# Side-chain substitutions in a minibinder for a helix-turn-helix protein

Target, a helix-turn-helix DNA binding domain protein: MTDQQPRLTARGRHLVDSFDDLTAYDGDVGDAFRSLGVSYDAFRKMLARAGRIDLLSKLTAWRVADNEQLQRALGRQWQA

Starting minibinder: MSFREVLKYFLRQIPKNPEAIRALYDMVKRLENPNLSLQNKREIIKEILFLLKAILEVEPSPELEKVYKFFEKELKKVEKLMEEEEEEEEEEEQ

The predicted pose of the binder on its target:
């Protein structure tokens, strides 16, 4: 067996596993991410290091949708 | 290469890695909105690049590397336009 690639700390592994559990069966991605208490930038790196492309995809898609909603709301308030 | 060509490529790839390809497809579709602000465009492209890099580190692909390079160029274009817009605003404020 080859040596494993660099891996997460025990805390990082726990956060990834928690996100996995919380988003299973169409769980709300935003609520799951917010419950972890970590920054977006840190957590997306944890998912990438874990090789969890499936979970990273969920987080990334949520992030893009969340940013678009915020910009739309701010634009409507000021322009109206 | 164009966003339409990228979208067609992603549709052919969905059976292989459906969660990631679906996310990429949706993000590229958002870029086709002509009313998208430069700031939103930049943020979406940055998320596309991060996800693509993560995929390429797990499973390298010459075709996906071409898509990655395409979005690197698109990001530079958007950032240059944003820089020009900021310079014009600063000149008007002075």
């Amino acid at each position: 067996m080859t040596d494993q690639q660099p891996r997460l700390t025990a805390r990082g592994r726990h956060l990834v596993d928690s996100f996995d559990d919380l988003t299973a069966y169409d769980g709300d991605v935003g609520d799951a991410f917010r419950s972890l208490g970590v920054s977006y930038d840190a957590f997306r790196k944890m998912l990438a290091r874990a090789g969890r492309i499936d979970l990273l995809s969920k987080l990334t898609a949520w992030r893009v949708a969340d940013n678009e909603q915020l910009q739309r709301a701010l634009g409507r308030q000021w322009q109206a | 290469m164009s966003f339409r060509e990228v979208l067609k490529y992603f549709l052919r790839q969905i059976p292989k890695n459906p969660e990631a390809i679906r996310a990429l497809y949706d993000m590229v579709k958002r870029l086709e909105n002509p009313n998208l602000s430069l700031q939103n465009k930049r943020e979406i492209i940055k998320e596309i690049l991060f996800l693509l890099k993560a995929i390429l580190e797990v499973e390298p692909s010459p075709e996906l590397e071409k898509v990655y390079k395409f979005f690197e160029k698109e990001l530079k274009k958007v950032e240059k336009l944003m820089e020009e817009e900021e310079e014009e605003e600063e000149e008007e404020e002075q």

Every complex here was modeled, so the structures and binding outcomes are predictions rather than measurements.

## The faces of binder helices 2 and 3

The first mutant changed the binder's Asn17 to Asp, Glu19 to Val, Ala23 to Ser and Glu47 to Val. Asn17 and Glu19 had only grazed the target, and Ala23 had rested on its Ser57. Glu47 had hydrogen-bonded to target Tyr40, formed a salt bridge with its Arg44 and lain against its Thr60 and Val64. Predicted binding was far weaker than for the starting design, the initial template, and no reliable pose emerged. Valine cannot make Glu47's polar contacts, though any of the substitutions could have contributed.

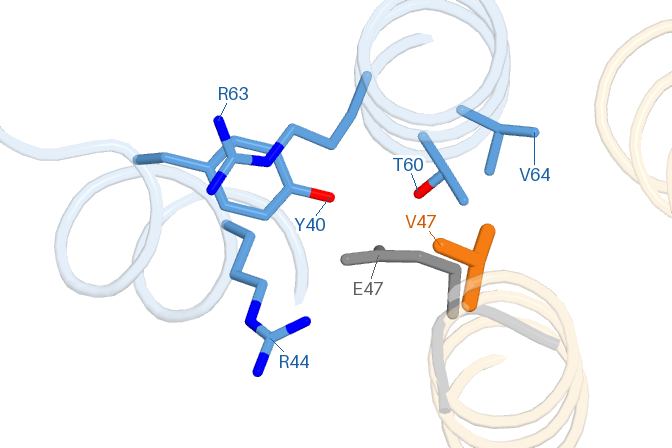
Glu47 to Val, overlaid on the template's pose near target Tyr40 and Arg44, with the old side chain gray, the new one orange and target residues blue. Only one of the repeated predictions is pictured each time, with dashes for its possible hydrogen bonds; a bond that most other predictions lack is treated as absent in the text.

The next mutant combined Asn17 to His, Ala20 to His, Met27 to Phe and Ala54 to Val. Only Met27 had made substantial contact, with target Thr60 and Val64. It came out far behind in the prediction, with its placement uncertain. The bulkier side chains may have crowded the interface.

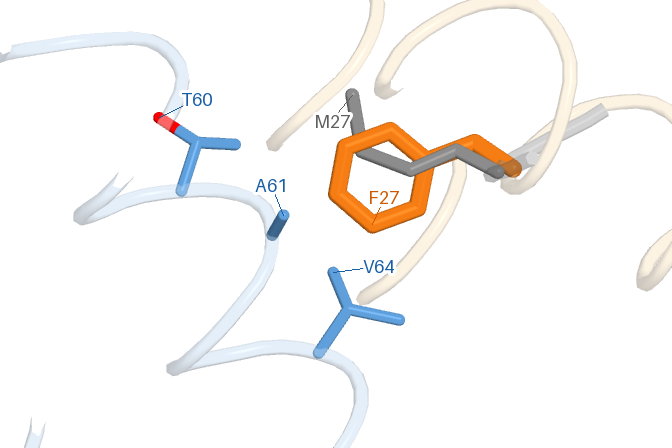
Met27 to Phe, overlaid on the template's pose near target Thr60 and Val64.

On helix 3, Asn40 went to Leu, Ile44 to Phe, Glu47 to Leu and Leu51 to Ser. Besides Glu47's contacts, this involved Asn40 on target Gln71, Ile44 on target Val64 and Leu51 on target Leu56 and Ser57. The mutant was predicted to bind much worse and had no convincing pose. Putting a hydrocarbon beside an arginine and a hydroxyl beside a leucine plausibly mismatched both sites.

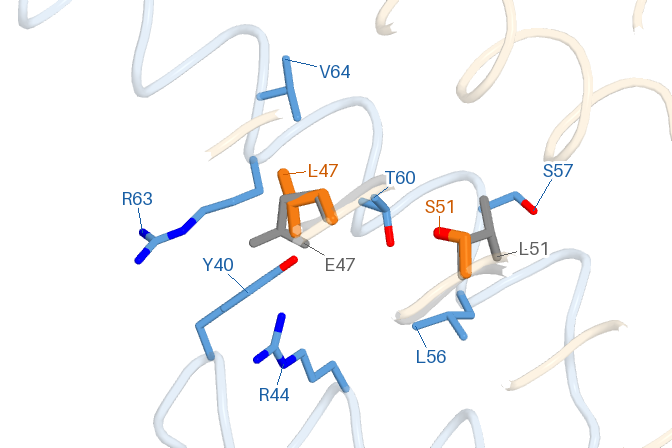
Glu47 to Leu and Leu51 to Ser, overlaid on the template's pose near target Arg44 and Leu56.

Another mutant carried Ala20 to Val, Arg30 to Lys, Ile44 to Val and Leu51 to Ala. Arg30, on helix 2, had covered target Val64 and Ala65 and paired with its Glu68. The set was computed to be strongly unfavorable, leaving no dependable complex. Shortening Ile44 and Leu51 may have left gaps in their hydrophobic packing.

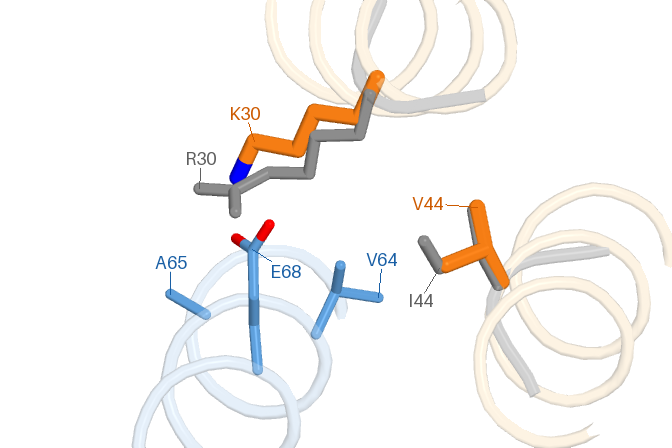
Arg30 to Lys and Ile44 to Val, overlaid on the template's pose near target Val64 and Glu68.

Glu47 to Asp, on its own, shortened the partner of target Tyr40 and Arg44 by one carbon. This mutant was expected to be a weaker binder. Asp kept the same contacts, and the binder's Ala20 backbone gained a hydrogen bond to target Ser57, so the contacts did not explain the loss. The shorter reach may have been a poorer fit.

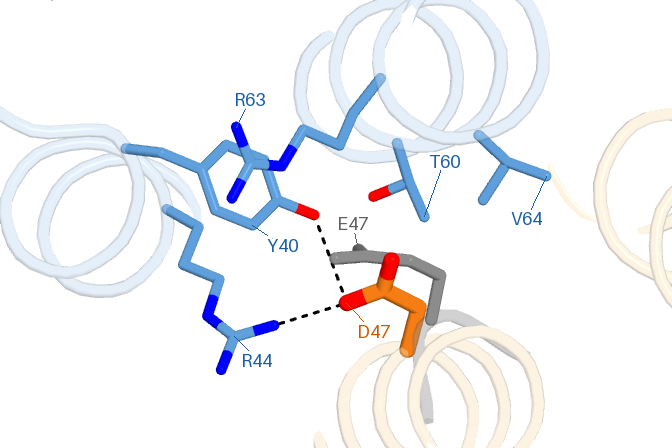
Glu47 to Asp near target Tyr40 and Arg44.

Ala23 to Phe, Met27 to Leu, Glu47 to His and Val58 to Ile followed together. The old residues had touched target Ser57, Thr60, Arg44 and Ile53, respectively, among others. Predicted binding was much weaker, without a trustworthy pose. A ring may not have fitted in Ala23's place, but that was not isolated.

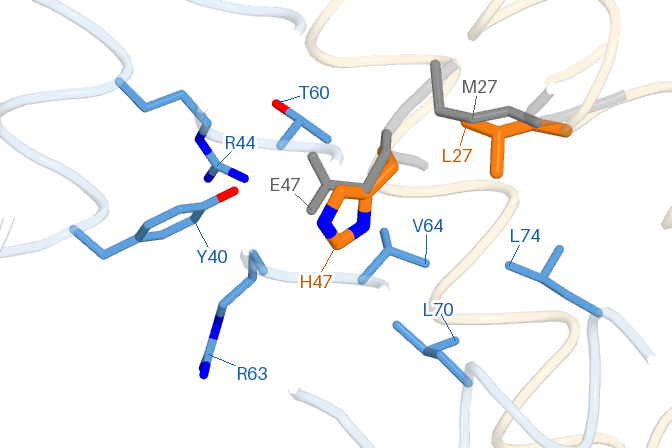
Glu47 to His and Met27 to Leu, with target Tyr40, Arg44, Val64, Leu70 and Leu74.

Glu47 to Lys reversed the charge facing target Arg44. It came out far behind in the prediction, and no clear binding arrangement remained. Repulsion from that arginine and the nearby target Arg63 was a likely cause.

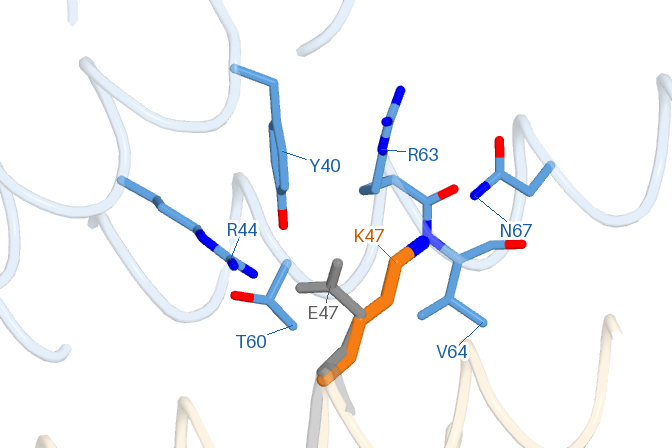
Glu47 to Lys, overlaid on the template's pose near target Arg44 and Arg63.

## The interface rim and the binder's loops

Glu19 to Tyr replaced a helix 2 residue that had brushed target Asp54, Ser57 and Lys58. The mutant was predicted to bind far worse. Tyr still skimmed target Asp54 and Ser57, but no longer Lys58. Such light contacts hardly explained the drop, although losing an acid near that lysine may have mattered.

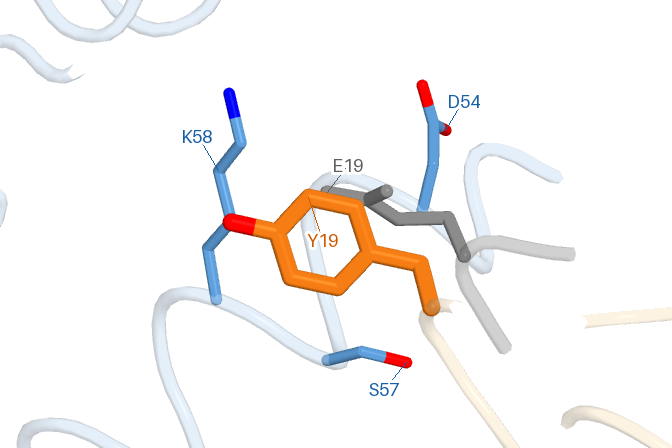
Glu19 to Tyr near target Asp54, Ser57 and Lys58.

Asn40 to Phe altered the helix 3 residue resting on target Gln71. Predicted binding was stronger, and this mutant became the template. The ring lay against target Asn67 and Glu68, probably burying more surface than Asn could. Even polar residues offer carbon atoms for a ring to pack against.

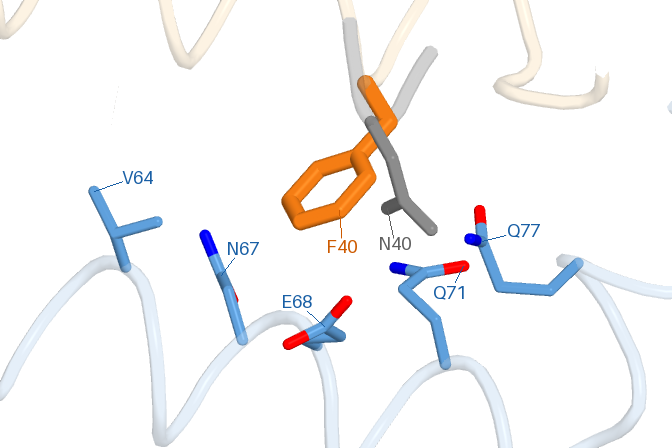
Asn40 to Phe near target Asn67, Glu68 and Gln71.

Asn17 to Tyr changed a loop residue with no lasting target contact in this template. Predicted binding was about the same, and the substitution was not kept. Tyr found no steady partner either, and added packing between binder Arg30 and target Glu68 brought no evident benefit.

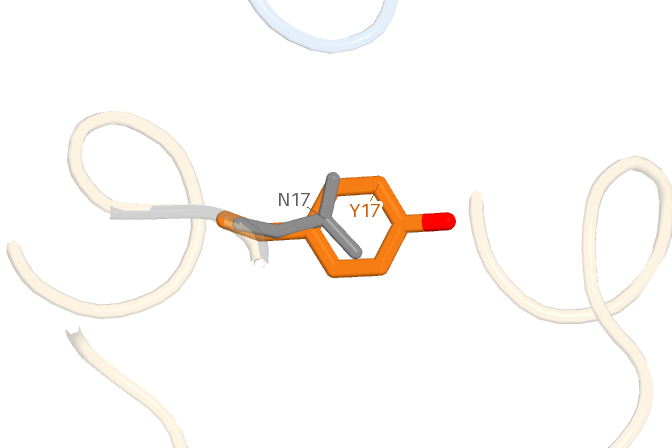
Asn17 to Tyr, with no target residue close enough to draw.

The following mutant combined Phe3 to Pro, Arg30 to His, Leu36 to Asn and Lys46 to Gly. Only Arg30 had steadily engaged the target, at its Val64 and Glu68. The combination was computed to be favorable, and all its substitutions passed into the new template. The binder's His30, Asn36 and unchanged Asn33 hydrogen-bonded to target Glu68. His30 also covered target Val64 and Ala65, and Phe40 reached that valine too, while Pro3 and Gly46 made no steady contact. Neutral donors around the carboxylate may have served better than the salt bridge, though no single substitution could be credited.

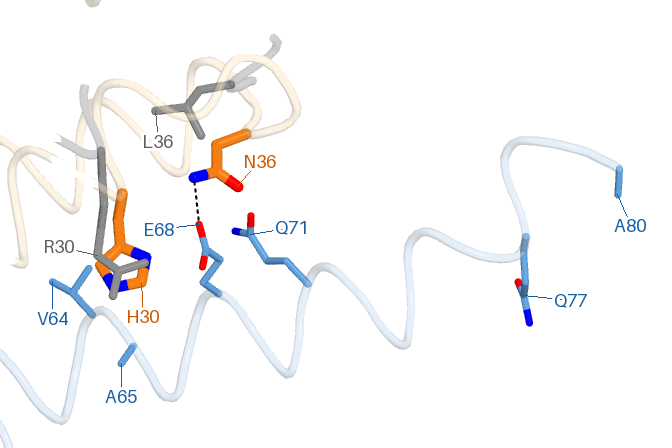
Arg30 to His and Leu36 to Asn near target Val64, Ala65 and Glu68.

Asn17 to Met was then joined by three reversions: His30 to Arg, Asn36 to Leu and Phe40 to Asn. Asn17 had grazed target Ile53 and Asp54, and the others had all touched target Glu68. This mutant was expected to be a weaker binder. Arg30 regained its salt bridge, Met17 met target Ile53 and Asn40 hydrogen-bonded to target Gln71. These apparently did not make up for losing the ring's packing, the His30 and Asn36 hydrogen bonds, and Glu19's contact with target Lys58.

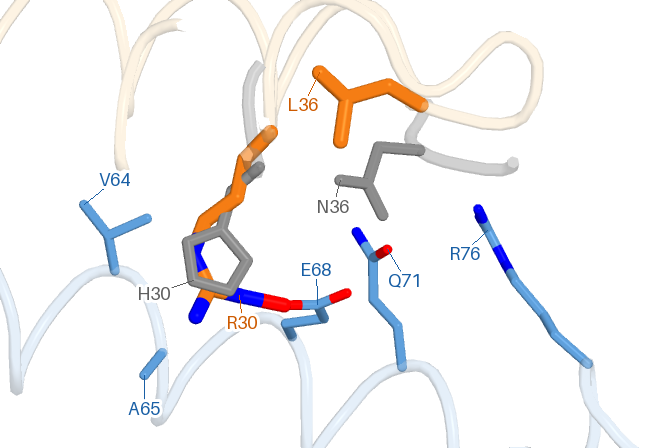
His30 to Arg and Asn36 to Leu near target Val64 and Glu68.

## Along helix 3 and its neighbors

Asn17 to Thr, Ala20 to Arg, Ile44 to Val and Phe50 to Ser came as a set. Ala20's backbone had bonded to target Ser57, Ile44 had touched target Val64, and Phe50 had nestled among target Arg44, Lys45, Ala48 and Leu56. Predicted binding was far weaker, with no credible pose. Serine could not fill the ring's space, which was one plausible cause.

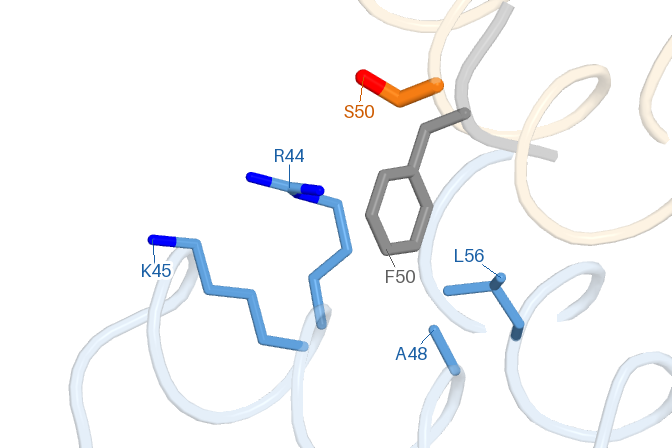
Phe50 to Ser with target Arg44, Lys45, Ala48 and Leu56.

Glu47 to His, this time alone, replaced the partner of target Tyr40 and Arg44. It came out roughly level in the prediction and was not adopted. His lost the salt bridge but kept the hydrogen bond to target Tyr40 and packed on its Thr60 and Val64. On this template, a negative charge therefore seemed dispensable.

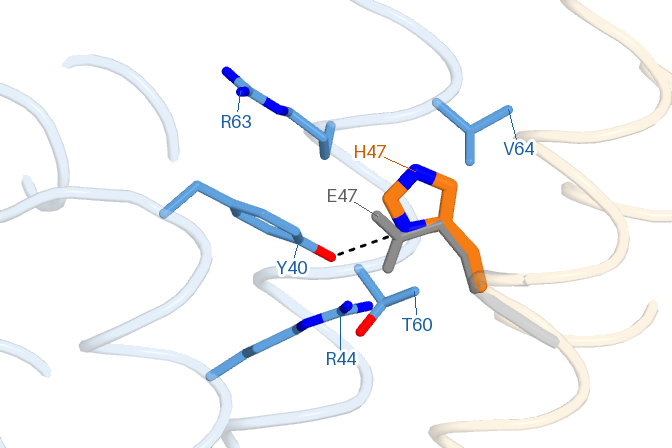
Glu47 to His near target Tyr40, Arg44, Thr60 and Val64.

A further mutant carried Tyr9 to Lys, Met27 to Ile, Phe40 to Met and Val58 to Leu. Tyr9 had no steady contact, while Met27 had touched target Thr60 and Val64, Phe40 target Val64, Asn67, Glu68 and Gln71, and Val58 target Ile53. It was predicted to bind about as well, and the template stood. Ile27 added target Ala61 and Leu58 added target Gly51, but Met40 held only target Asn67 and Gln71, and Asn36 lost its hydrogen bond. Gains and losses may have canceled.

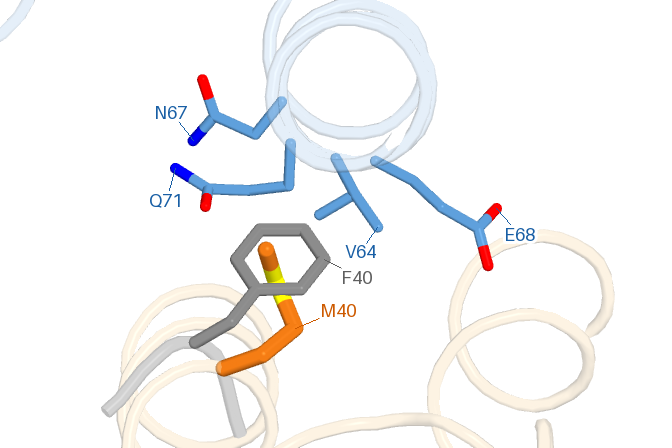
Phe40 to Met near target Val64, Asn67, Glu68 and Gln71.

Phe50 to Tyr added a hydroxyl to the ring lying among target Arg44, Lys45, Ala48 and Leu56. The substitution was computed to be about neutral and was left out. Tyr kept those contacts except Lys45, suggesting that the ring did the work.

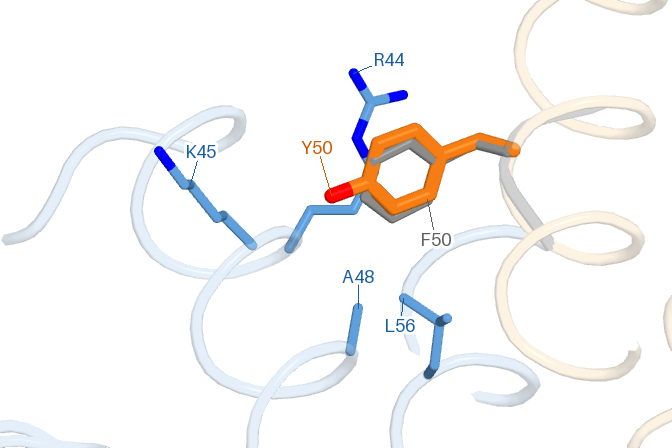
Phe50 to Tyr near target Arg44, Lys45, Ala48 and Leu56.

Ala23 to Gln, His30 to Arg, Phe40 to Tyr and Phe50 to Thr were also combined. Ala23 had rested on target Ser57, His30 and Phe40 on target Val64 and Glu68, and Phe50 on the patch around target Ala48. The mutant was expected to be a much weaker binder, and its pose was unresolved. Crowding at position 23 or the missing ring at 50 could have been responsible.

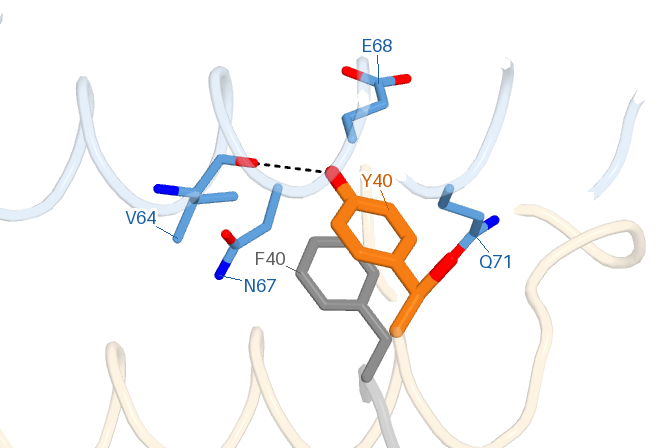
Phe40 to Tyr with target Val64, Asn67, Glu68 and Gln71.

## What the target wants from a binder

The best design carried Phe3 to Pro, Arg30 to His, Leu36 to Asn, Asn40 to Phe and Lys46 to Gly. It was predicted to bind far better than the start, with a confidently modeled interface.

Final sequence: MSPREVLKYFLRQIPKNPEAIRALYDMVKHLENPNNSLQFKREIIGEILFLLKAILEVEPSPELEKVYKFFEKELKKVEKLMEEEEEEEEEEEQ

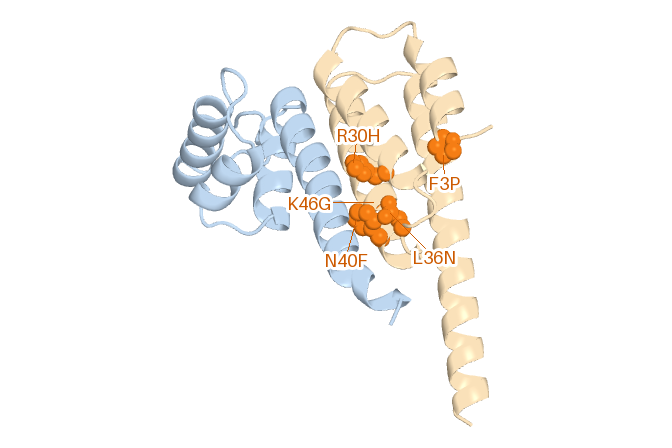
The final complex, with the target pale blue, the binder pale orange and side chains that differ from the start as orange spheres.

The predictions favored hydrophobic coverage of the target's helices: binder Met27 and Ile44 on target Val64, Phe or Tyr at binder position 50 by target Ala48, and binder Leu51, Ile55 and Val58 around target Leu56 and Ile53. Phe at binder position 40, against target Asn67 and Glu68, was the only individually demonstrated predicted gain. Neutral hydrogen-bond donors at binder positions 30, 33 and 36 appeared to suit target Glu68, and Glu or His at binder position 47 suited target Tyr40.

The predictions argued against Lys or Asp at binder position 47 and against trading Glu19 for Tyr. They also disfavored enlarging the binder's Ala20 or Ala23 and shrinking its Ile44, Phe50 or Leu51, though those changes were only tried in combinations.